The target was the anti-sigma factor antagonist from Halomonadaceae.

Target sequence: MFSIEKHDDGEGTVTLNLSGQFDFNAYSEFKPKQTEALDTPGAKFIVLDLSRLDYLDSAALGTLLLLREKAQDRGIEIVIRGATGVVQEILEIAHFQRMFRFID

Starting binder sequence: NPPLALVSFYRAKLLEVTDDYLIIELQGQTVRVDRPDPDAEVMPFEFDGNRATAFYDPDSPSNTITITVEEPQ

Predicted structure:
């Protein structure tokens, strides 16, 4: 099961907290939260918090790249936080550290 | 959970967009990718026997798009 929560942290930062299994079936829940985050007035950063995410597949990786493209068009930087375990391994194999900023 | 697959990322040339499909050029091949609806941004398909996904933003069109392909290790 996949879930996503959006928090407007102020000062131009919006956080998306992802939980569970991020696969193709998750896109219907992901897209509305993506749109809300991208359309937040004054947004400069979207933080993807992956600390509760258990898994992601190739469709999810591409979905994150699509988000990065949409954010770049709006002058918003995507930042990744909290990836561990198999999620961290998948992101490293995909070379996401070359494309996204990772923070603690 | 299934084993980790090797995921390859490609930029494919976008040759045609309709409400029902995309036509792309991927690794020298012309491929039709079905769209479930005119607003679809994430479209699974098969490429050379592997699971693939096309990613298209209809609100910011480009002449290239990202394709992911899951390949056996």
């Amino acid at each position: 099961m996949f879930s996503i929560e959006k928090h407007d942290d102020g000062e131009g930062t919006v956080t998306l907290n992802l939980s569970g299994q991020f696969d193709f079936n998750a896109y219907s829940e992901f897209k509305p939260k993506q749109t809300e985050a991208l359309d937040t007035p004054g947004a400069k950063f979207i933080v993807l918090d992956l600390s509760r995410l258990d898994y992601l597949d190739s469709a999810a990786l591409g979905t994150l790249l699509l988000l990065r493209e949409k954010a770049q068009d709006r002058g918003i930087e995507i930042v990744i936080r909290g990836a561990t375990g198999v999620v961290q391994e998948i992101l490293e194999i995909a070379h996401f550290q070359r494309m996204f900023r990772f923070i603690d | 959970n299934p084993p980790l697959a090797l995921v390859s990322f490609y930029r494919a040339k976008l040759l045609e967009v309709t409400d029902d499909y995309l036509i792309i050029e991927l690794q020298g091949q012309t491929v039709r990718v079905d769209r479930p609806d005119p607003d679809a941004e994430v479209m699974p398909f098969e490429f050379d026997g592997n699971r693939a996904t096309a990613f298209y933003d209809p609100d910011s069109p480009s002449n290239t798009i990202t394709i992911t392909v899951e390949e056996p290790q």

All structures and effects on binding were computed rather than measured, each verdict resting on how a structure prediction model rated the interface.

## Round 1: Val42Leu

Val42, on strand 4 of the starting binder, lay against the target's helical residues Phe24 and Tyr27. With leucine there, computed binding went up, and this design became the template, the best so far and the basis for further changes. Leu42 met the same aromatic rings, perhaps filling the space beside them better, and binder Thr66 gained a hydrogen bond to target Glu69.

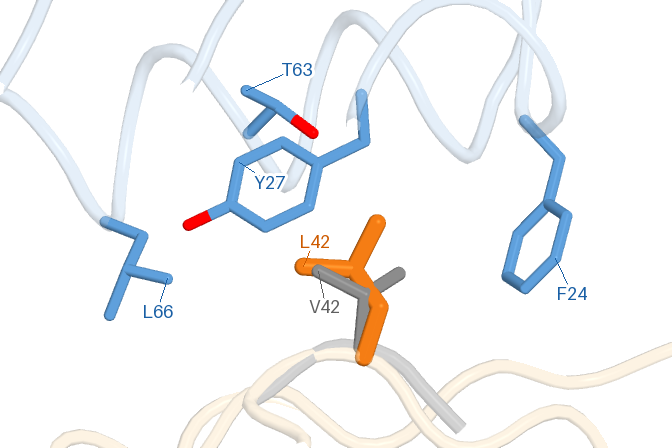
Val42Leu beside target Phe24 and Tyr27, with the old side chain gray, the new one orange and target residues blue. These views use one predicted model apiece and draw its polar contacts as dashes; only those that persist from model to model count as bonds in the text.

## Round 2: Leu42Tyr

The new leucine, resting on target Phe24 and Tyr27, was exchanged for tyrosine. The design came out far behind the template in the prediction. The model could not place the binder reliably, possibly because a rigid, hydroxyl-bearing ring was too bulky for this site.

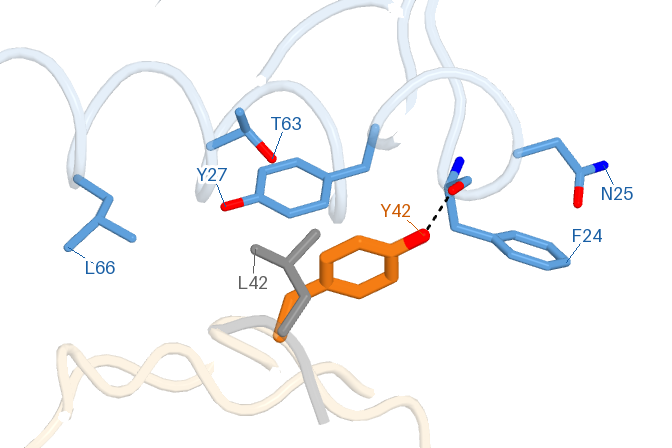
Leu42Tyr near target Phe24, Asn25 and Tyr27.

## Round 3: Arg11Asp/Leu42Phe/Tyr56Phe/Glu70Asn

Arg11 on strand 1 had formed a salt bridge with target Glu69, and Glu70 on strand 6 a hydrogen bond with target Ser58. Leu42 touched the target's aromatic pair, while Tyr56 on strand 5 had no stable partner. By the model, the variant was far less likely to bind. No dependable complex emerged. Asp11 may have repelled target Glu69, but no single change could be blamed.

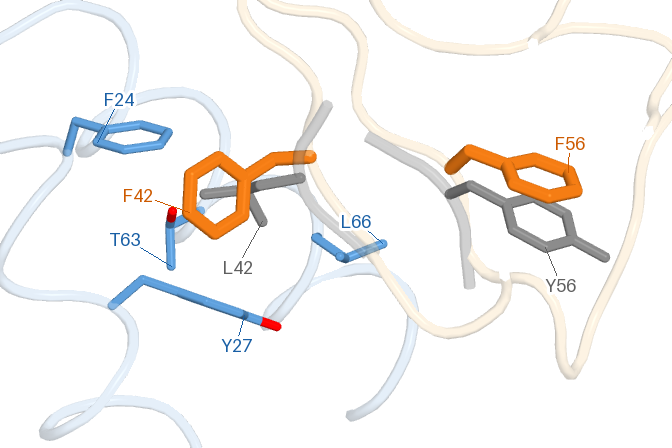
Leu42Phe/Tyr56Phe with target Phe24, Tyr27, Thr63 and Leu66.

## Round 4: Leu4Met/Arg11Ile/Glu41Pro/Glu70Leu

In the binder's loops, Leu4 touched target Glu89 and Ile90, while Glu41 hydrogen-bonded to target Tyr27 and paired with target Lys31 and Lys70. Arg11 and Glu70 engaged target Glu69 and Ser58, respectively. Computed binding fell sharply. The binder's position became uncertain, plausibly because nonpolar replacements could not sustain the salt bridges and hydrogen bonds.

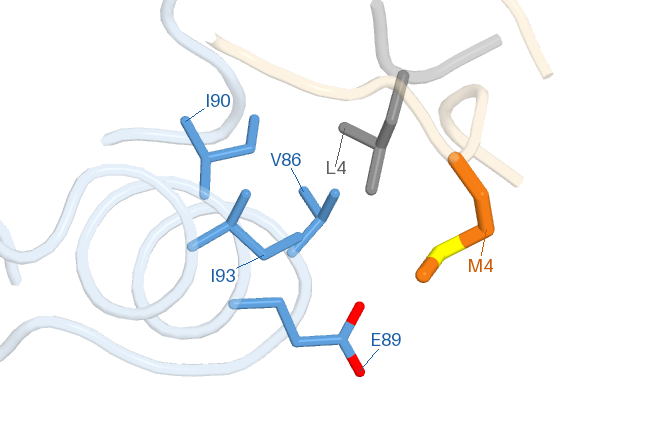
Leu4Met near target Val86, Glu89, Ile90 and Ile93.

## Round 5: Leu4Tyr

Leu4, the loop residue against target Glu89 and Ile90, was now changed alone, to tyrosine. The result was superior by the score and became the template. Tyr4 kept those neighbors, reached target Tyr55, Val86 and Ile93, and hydrogen-bonded to target Glu89. A large ring with a polar tip probably suited this hydrophobic patch and its charged edge. Elsewhere, binder Val7 and Phe9 picked up target Leu61 and Phe96, respectively, while binder Thr66 lost its hydrogen bond.

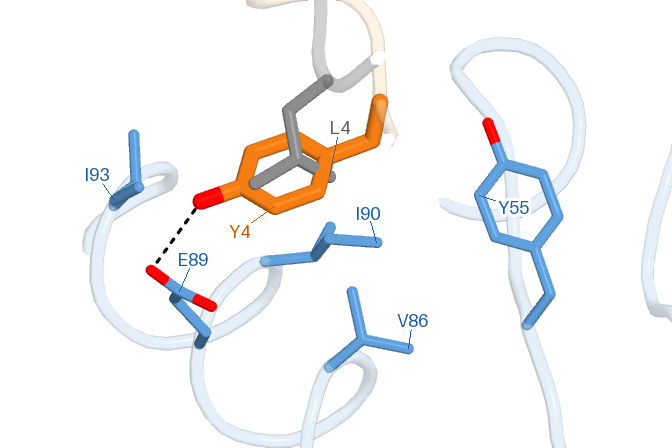
Leu4Tyr among target Tyr55, Val86, Glu89, Ile90 and Ile93.

## Round 6: Val7Gln/Leu42Ile/Pro44Leu/Arg51Asn

Val7 on strand 1 contacted target Ser58 and Leu61, Leu42 and Pro44 on strand 4 shared target Phe24, and Arg51 on strand 5 formed a salt bridge with target Asp57. The altered design was markedly inferior by the score. It had no trustworthy placement, so the possible costs of reshaping nonpolar contacts and removing a charge could not be separated.

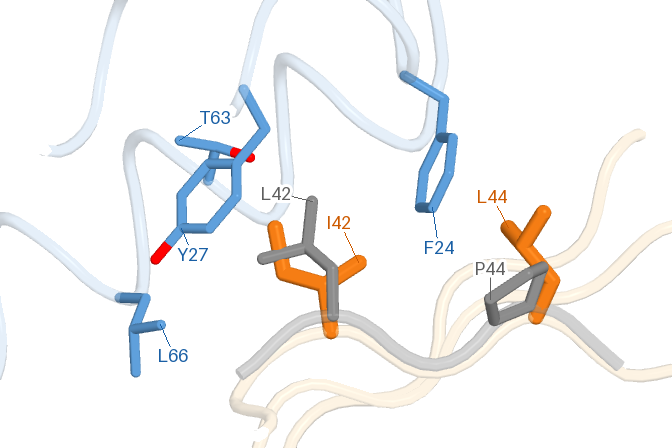
Leu42Ile/Pro44Leu beside target Phe24 and Tyr27.

## Round 7: Asp57Asn

The binder's own Asp57, in a loop, formed a salt bridge with target Lys70 but sat near the like charge of target Asp73. Asparagine left computed binding about level, and the template was kept. Asn57 lay against target Leu66, Glu69 and Lys70, and binder Ser60 switched its hydrogen bond from target Asp73 to Glu69. Removing the charge presumably traded away an attraction and a repulsion of similar weight.

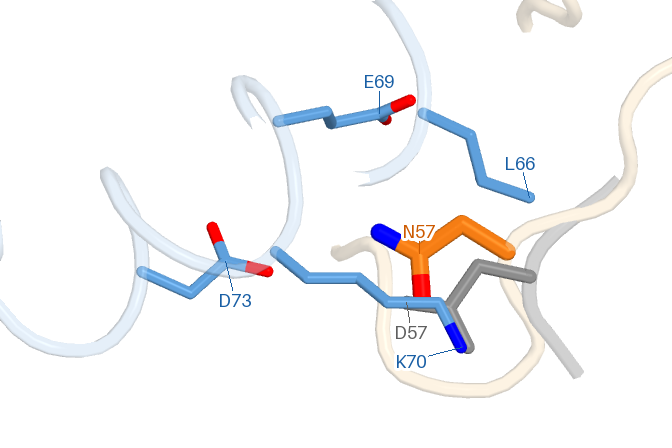
Asp57Asn with target Leu66, Glu69, Lys70 and Asp73.

## Round 8: Pro36Ser

Pro36 occupied a binder loop with no lasting contact to the target. The serine variant came out behind in the prediction. Ser36 found no partner either, and binder Pro2 replaced Tyr4 against target Tyr55. These contacts did not clearly explain the decline, although losing proline may have loosened the loop.

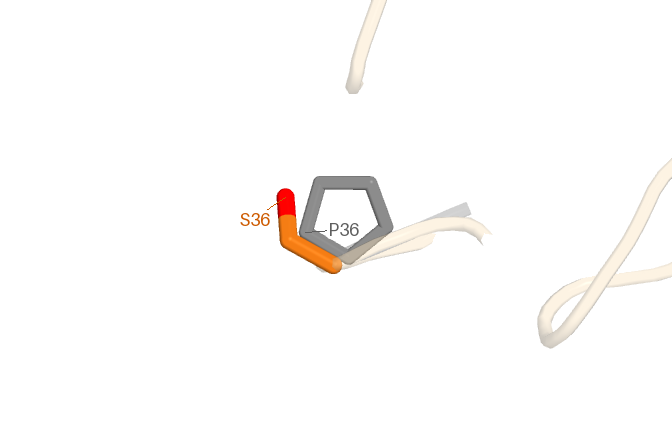
Pro36Ser, with no target residue near enough to be drawn.

## Round 9: Tyr4Leu/Asp57Asn/Pro61Lys/Thr66Ile

Tyr4 covered the patch around target Ile90, and binder Asp57 paired with target Lys70. The loop residue Pro61 had no regular partner, and Thr66 on strand 6 only grazed target Leu65 and Glu69. The combination was more likely to bind, by the model, and all four changes entered the template.

Ile66 settled against target Leu65, binder Asn57 and Ser60 hydrogen-bonded to target Glu69, and binder Phe55 reached target Leu66. Leu4 retained only target Ile90, and Lys61 made no stable contact. Gains along the target helix bearing Leu65 and Glu69 may have outweighed the loss of tyrosine, but credit belonged to the set, particularly as Asp57Asn alone had been neutral.

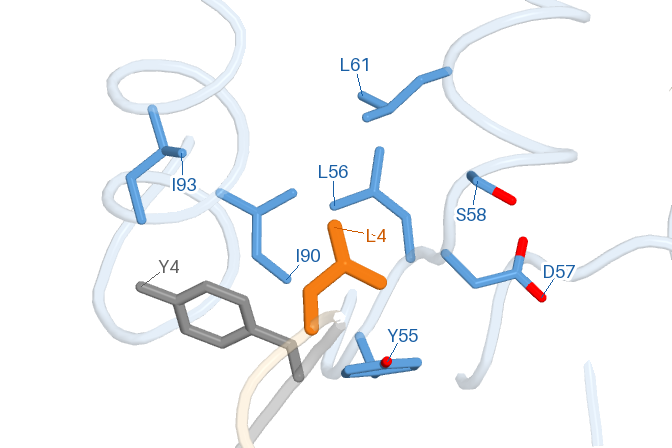
Tyr4Leu near target Tyr55, Leu61, Ile90 and Ile93.

## Round 10: Val7Glu

Val7 on strand 1, now touching only target Ser58, was replaced with glutamate. Computed binding dropped steeply. Glu7 still met that serine, but binder Glu70 no longer nestled against it, and Asn57 lost its hydrogen bond to target Glu69. Another carboxylate near target Asp57 and binder Glu70 probably crowded like charges together.

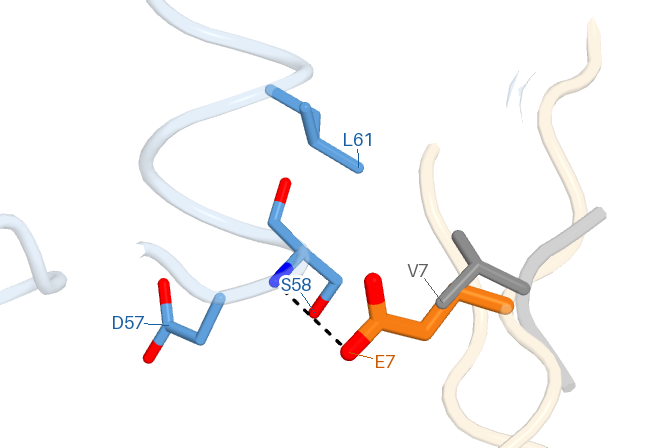
Val7Glu beside target Asp57, Ser58 and Leu61.

## Round 11: Glu70Tyr

Glu70 on strand 6 both leaned on target Ser58 and hydrogen-bonded to it. Tyrosine made the design far inferior by the score. The ring preserved the contact but not the hydrogen bond, suggesting that this position depended on a well-placed acceptor more than on bulk.

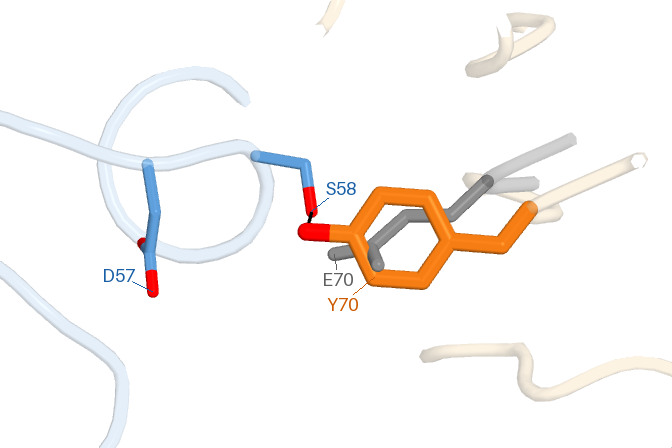
Glu70Tyr next to target Asp57 and Ser58.

## Round 12: Phe9Lys

Phe9 on strand 1 sat among the target's helical residues Leu61, Leu65 and Ala94. With lysine, the design was less likely to bind, by the model. Lys9 kept target Leu65 and hydrogen-bonded to the backbone of target Ala94, but gave up target Leu61. The new bond apparently did not repay the loss of a ring on this nonpolar surface.

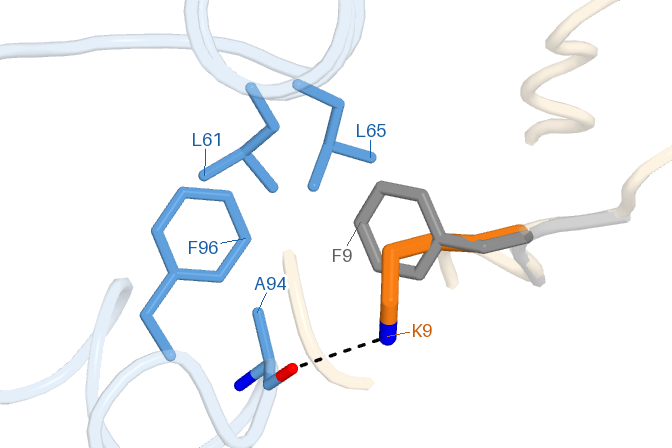
Phe9Lys among target Leu61, Leu65, Ala94 and Phe96.

## Round 13: Glu41Leu

The loop residue Glu41 formed salt bridges with target Lys31 and Lys70 and a hydrogen bond with target Tyr27. Its replacement by leucine finished far behind in the prediction. The model found no convincing arrangement of the complex, most likely because a hydrocarbon side chain could satisfy neither the lysines nor the tyrosine hydroxyl.

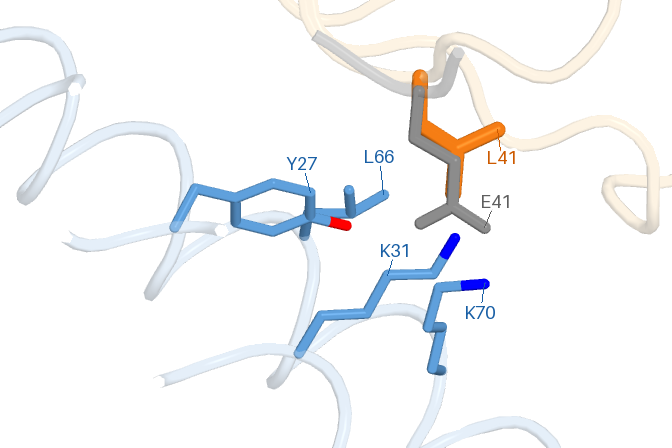
Glu41Leu with target Tyr27, Lys31, Leu66 and Lys70.

## Round 14: Asn57Arg

From its loop, Asn57 contacted target Leu66, Glu69 and Lys70, hydrogen-bonding to the glutamate. Arginine sent computed binding down by a wide margin. Arg57 formed a salt bridge with target Asp73, yet both it and binder Ser60 lacked the hydrogen bonds to target Glu69. The long side chain seemed to disturb the loop's fit despite its complementary charge.

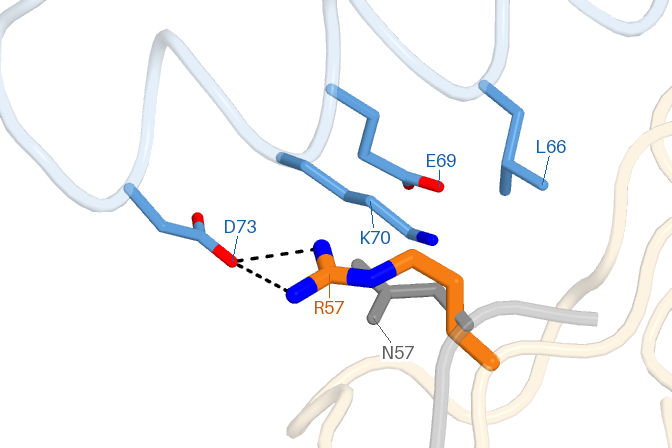
Asn57Arg beside target Leu66, Glu69, Lys70 and Asp73.

## Round 15: Leu4Phe/Leu42Phe/Phe55Met/Tyr56Phe

On strand 5, Phe55 lay across target Ala59, Gly62, Thr63 and Leu66, and Tyr56 just brushed the last of these. Leu4 touched target Ile90, and Leu42 target Phe24 and Tyr27. The model judged the variant much less likely to bind. Its docking was unresolved. Losing a flat ring over the target's glycine or crowding binder position 42 could have contributed, though neither change was tested alone.

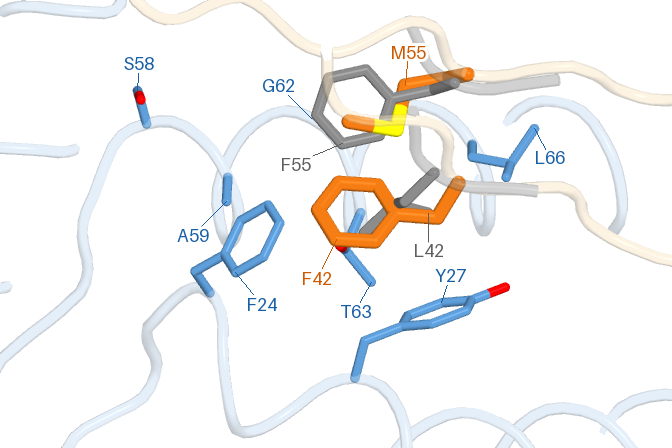
Leu42Phe/Phe55Met near target Phe24, Tyr27, Ala59, Gly62 and Thr63.

## Round 16: Asn57Thr

Asn57, bonded to target Glu69 and flanked by target Leu66 and Lys70, was changed to threonine. By the score, this was greatly inferior to the template. Thr57 touched only target Lys70, and binder Ser60 lost its hydrogen bond, although Val7 regained target Leu61. Aspartate and asparagine had each left Ser60 bonded to the target, so their shared shape may have positioned the loop as threonine and arginine could not.

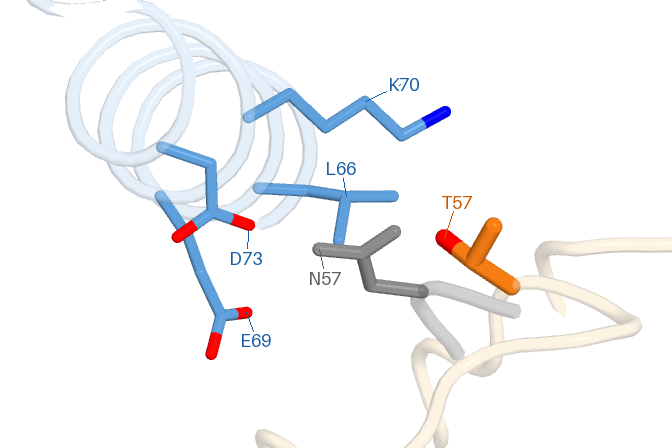
Asn57Thr with target Leu66, Glu69, Lys70 and Asp73.

## Round 17: Glu41Leu/Leu42Met/Phe55Leu/Glu70Leu

Glu41 engaged target Tyr27, Lys31 and Lys70, and Glu70 bonded to target Ser58. Leu42 met the target's aromatic pair, and Phe55 covered the helix around target Gly62. Computed binding declined severely. No reliable complex was predicted. Glu41Leu had been very costly alone and might have sufficed here, leaving the other changes' effects unknown.

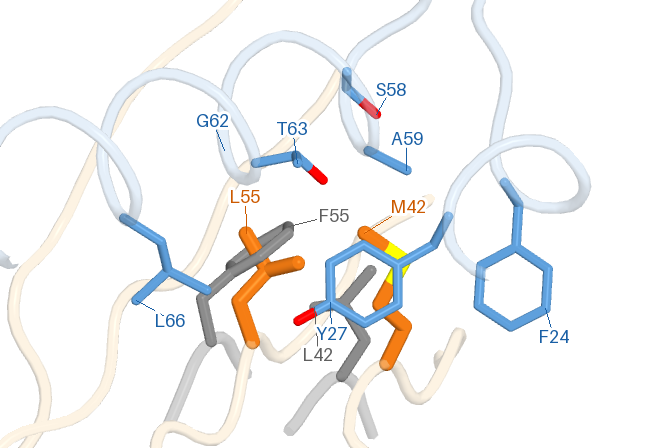
Leu42Met/Phe55Leu near target Phe24, Tyr27, Gly62 and Leu66.

## The final design

The best design was the template from round 9, which carried Val42Leu/Asp57Asn/Pro61Lys/Thr66Ile, position 4 having returned to leucine. It came out far ahead of the starting binder in the prediction, with a confidently modelled interface.

Final binder sequence: NPPLALVSFYRAKLLEVTDDYLIIELQGQTVRVDRPDPDAELMPFEFDGNRATAFYNPDSKSNTIIITVEEPQ

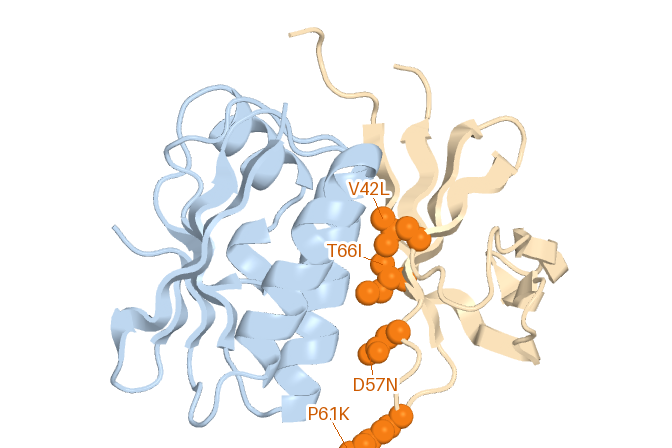
The final complex, with the target pale blue, the binder pale orange and side chains that differ from the start as orange spheres.

The predictions favored a binder whose strands laid nonpolar side chains on the target's helices. At position 42, against target Phe24 and Tyr27, leucine surpassed both the smaller valine and the bulkier tyrosine. Phenylalanine was preferred to lysine at position 9, by target Leu61 and Leu65. Binder Pro44, Phe55 and Ile66 extended this surface, though their separate contributions were untested. At position 4, tyrosine beat leucine in isolation, but the best design did without it.

Around that core, the model favored specific polar partners: Glu41 for target Tyr27, Lys31 and Lys70, Glu70 for target Ser58, and asparagine or aspartate at binder position 57. In the final design, binder Arg11, Asn57 and Ser60 converged on target Glu69. The predictions argued against an acid at binder position 7, replacing either interface glutamate with a largely nonpolar residue, arginine or threonine at position 57, and serine in place of Pro36.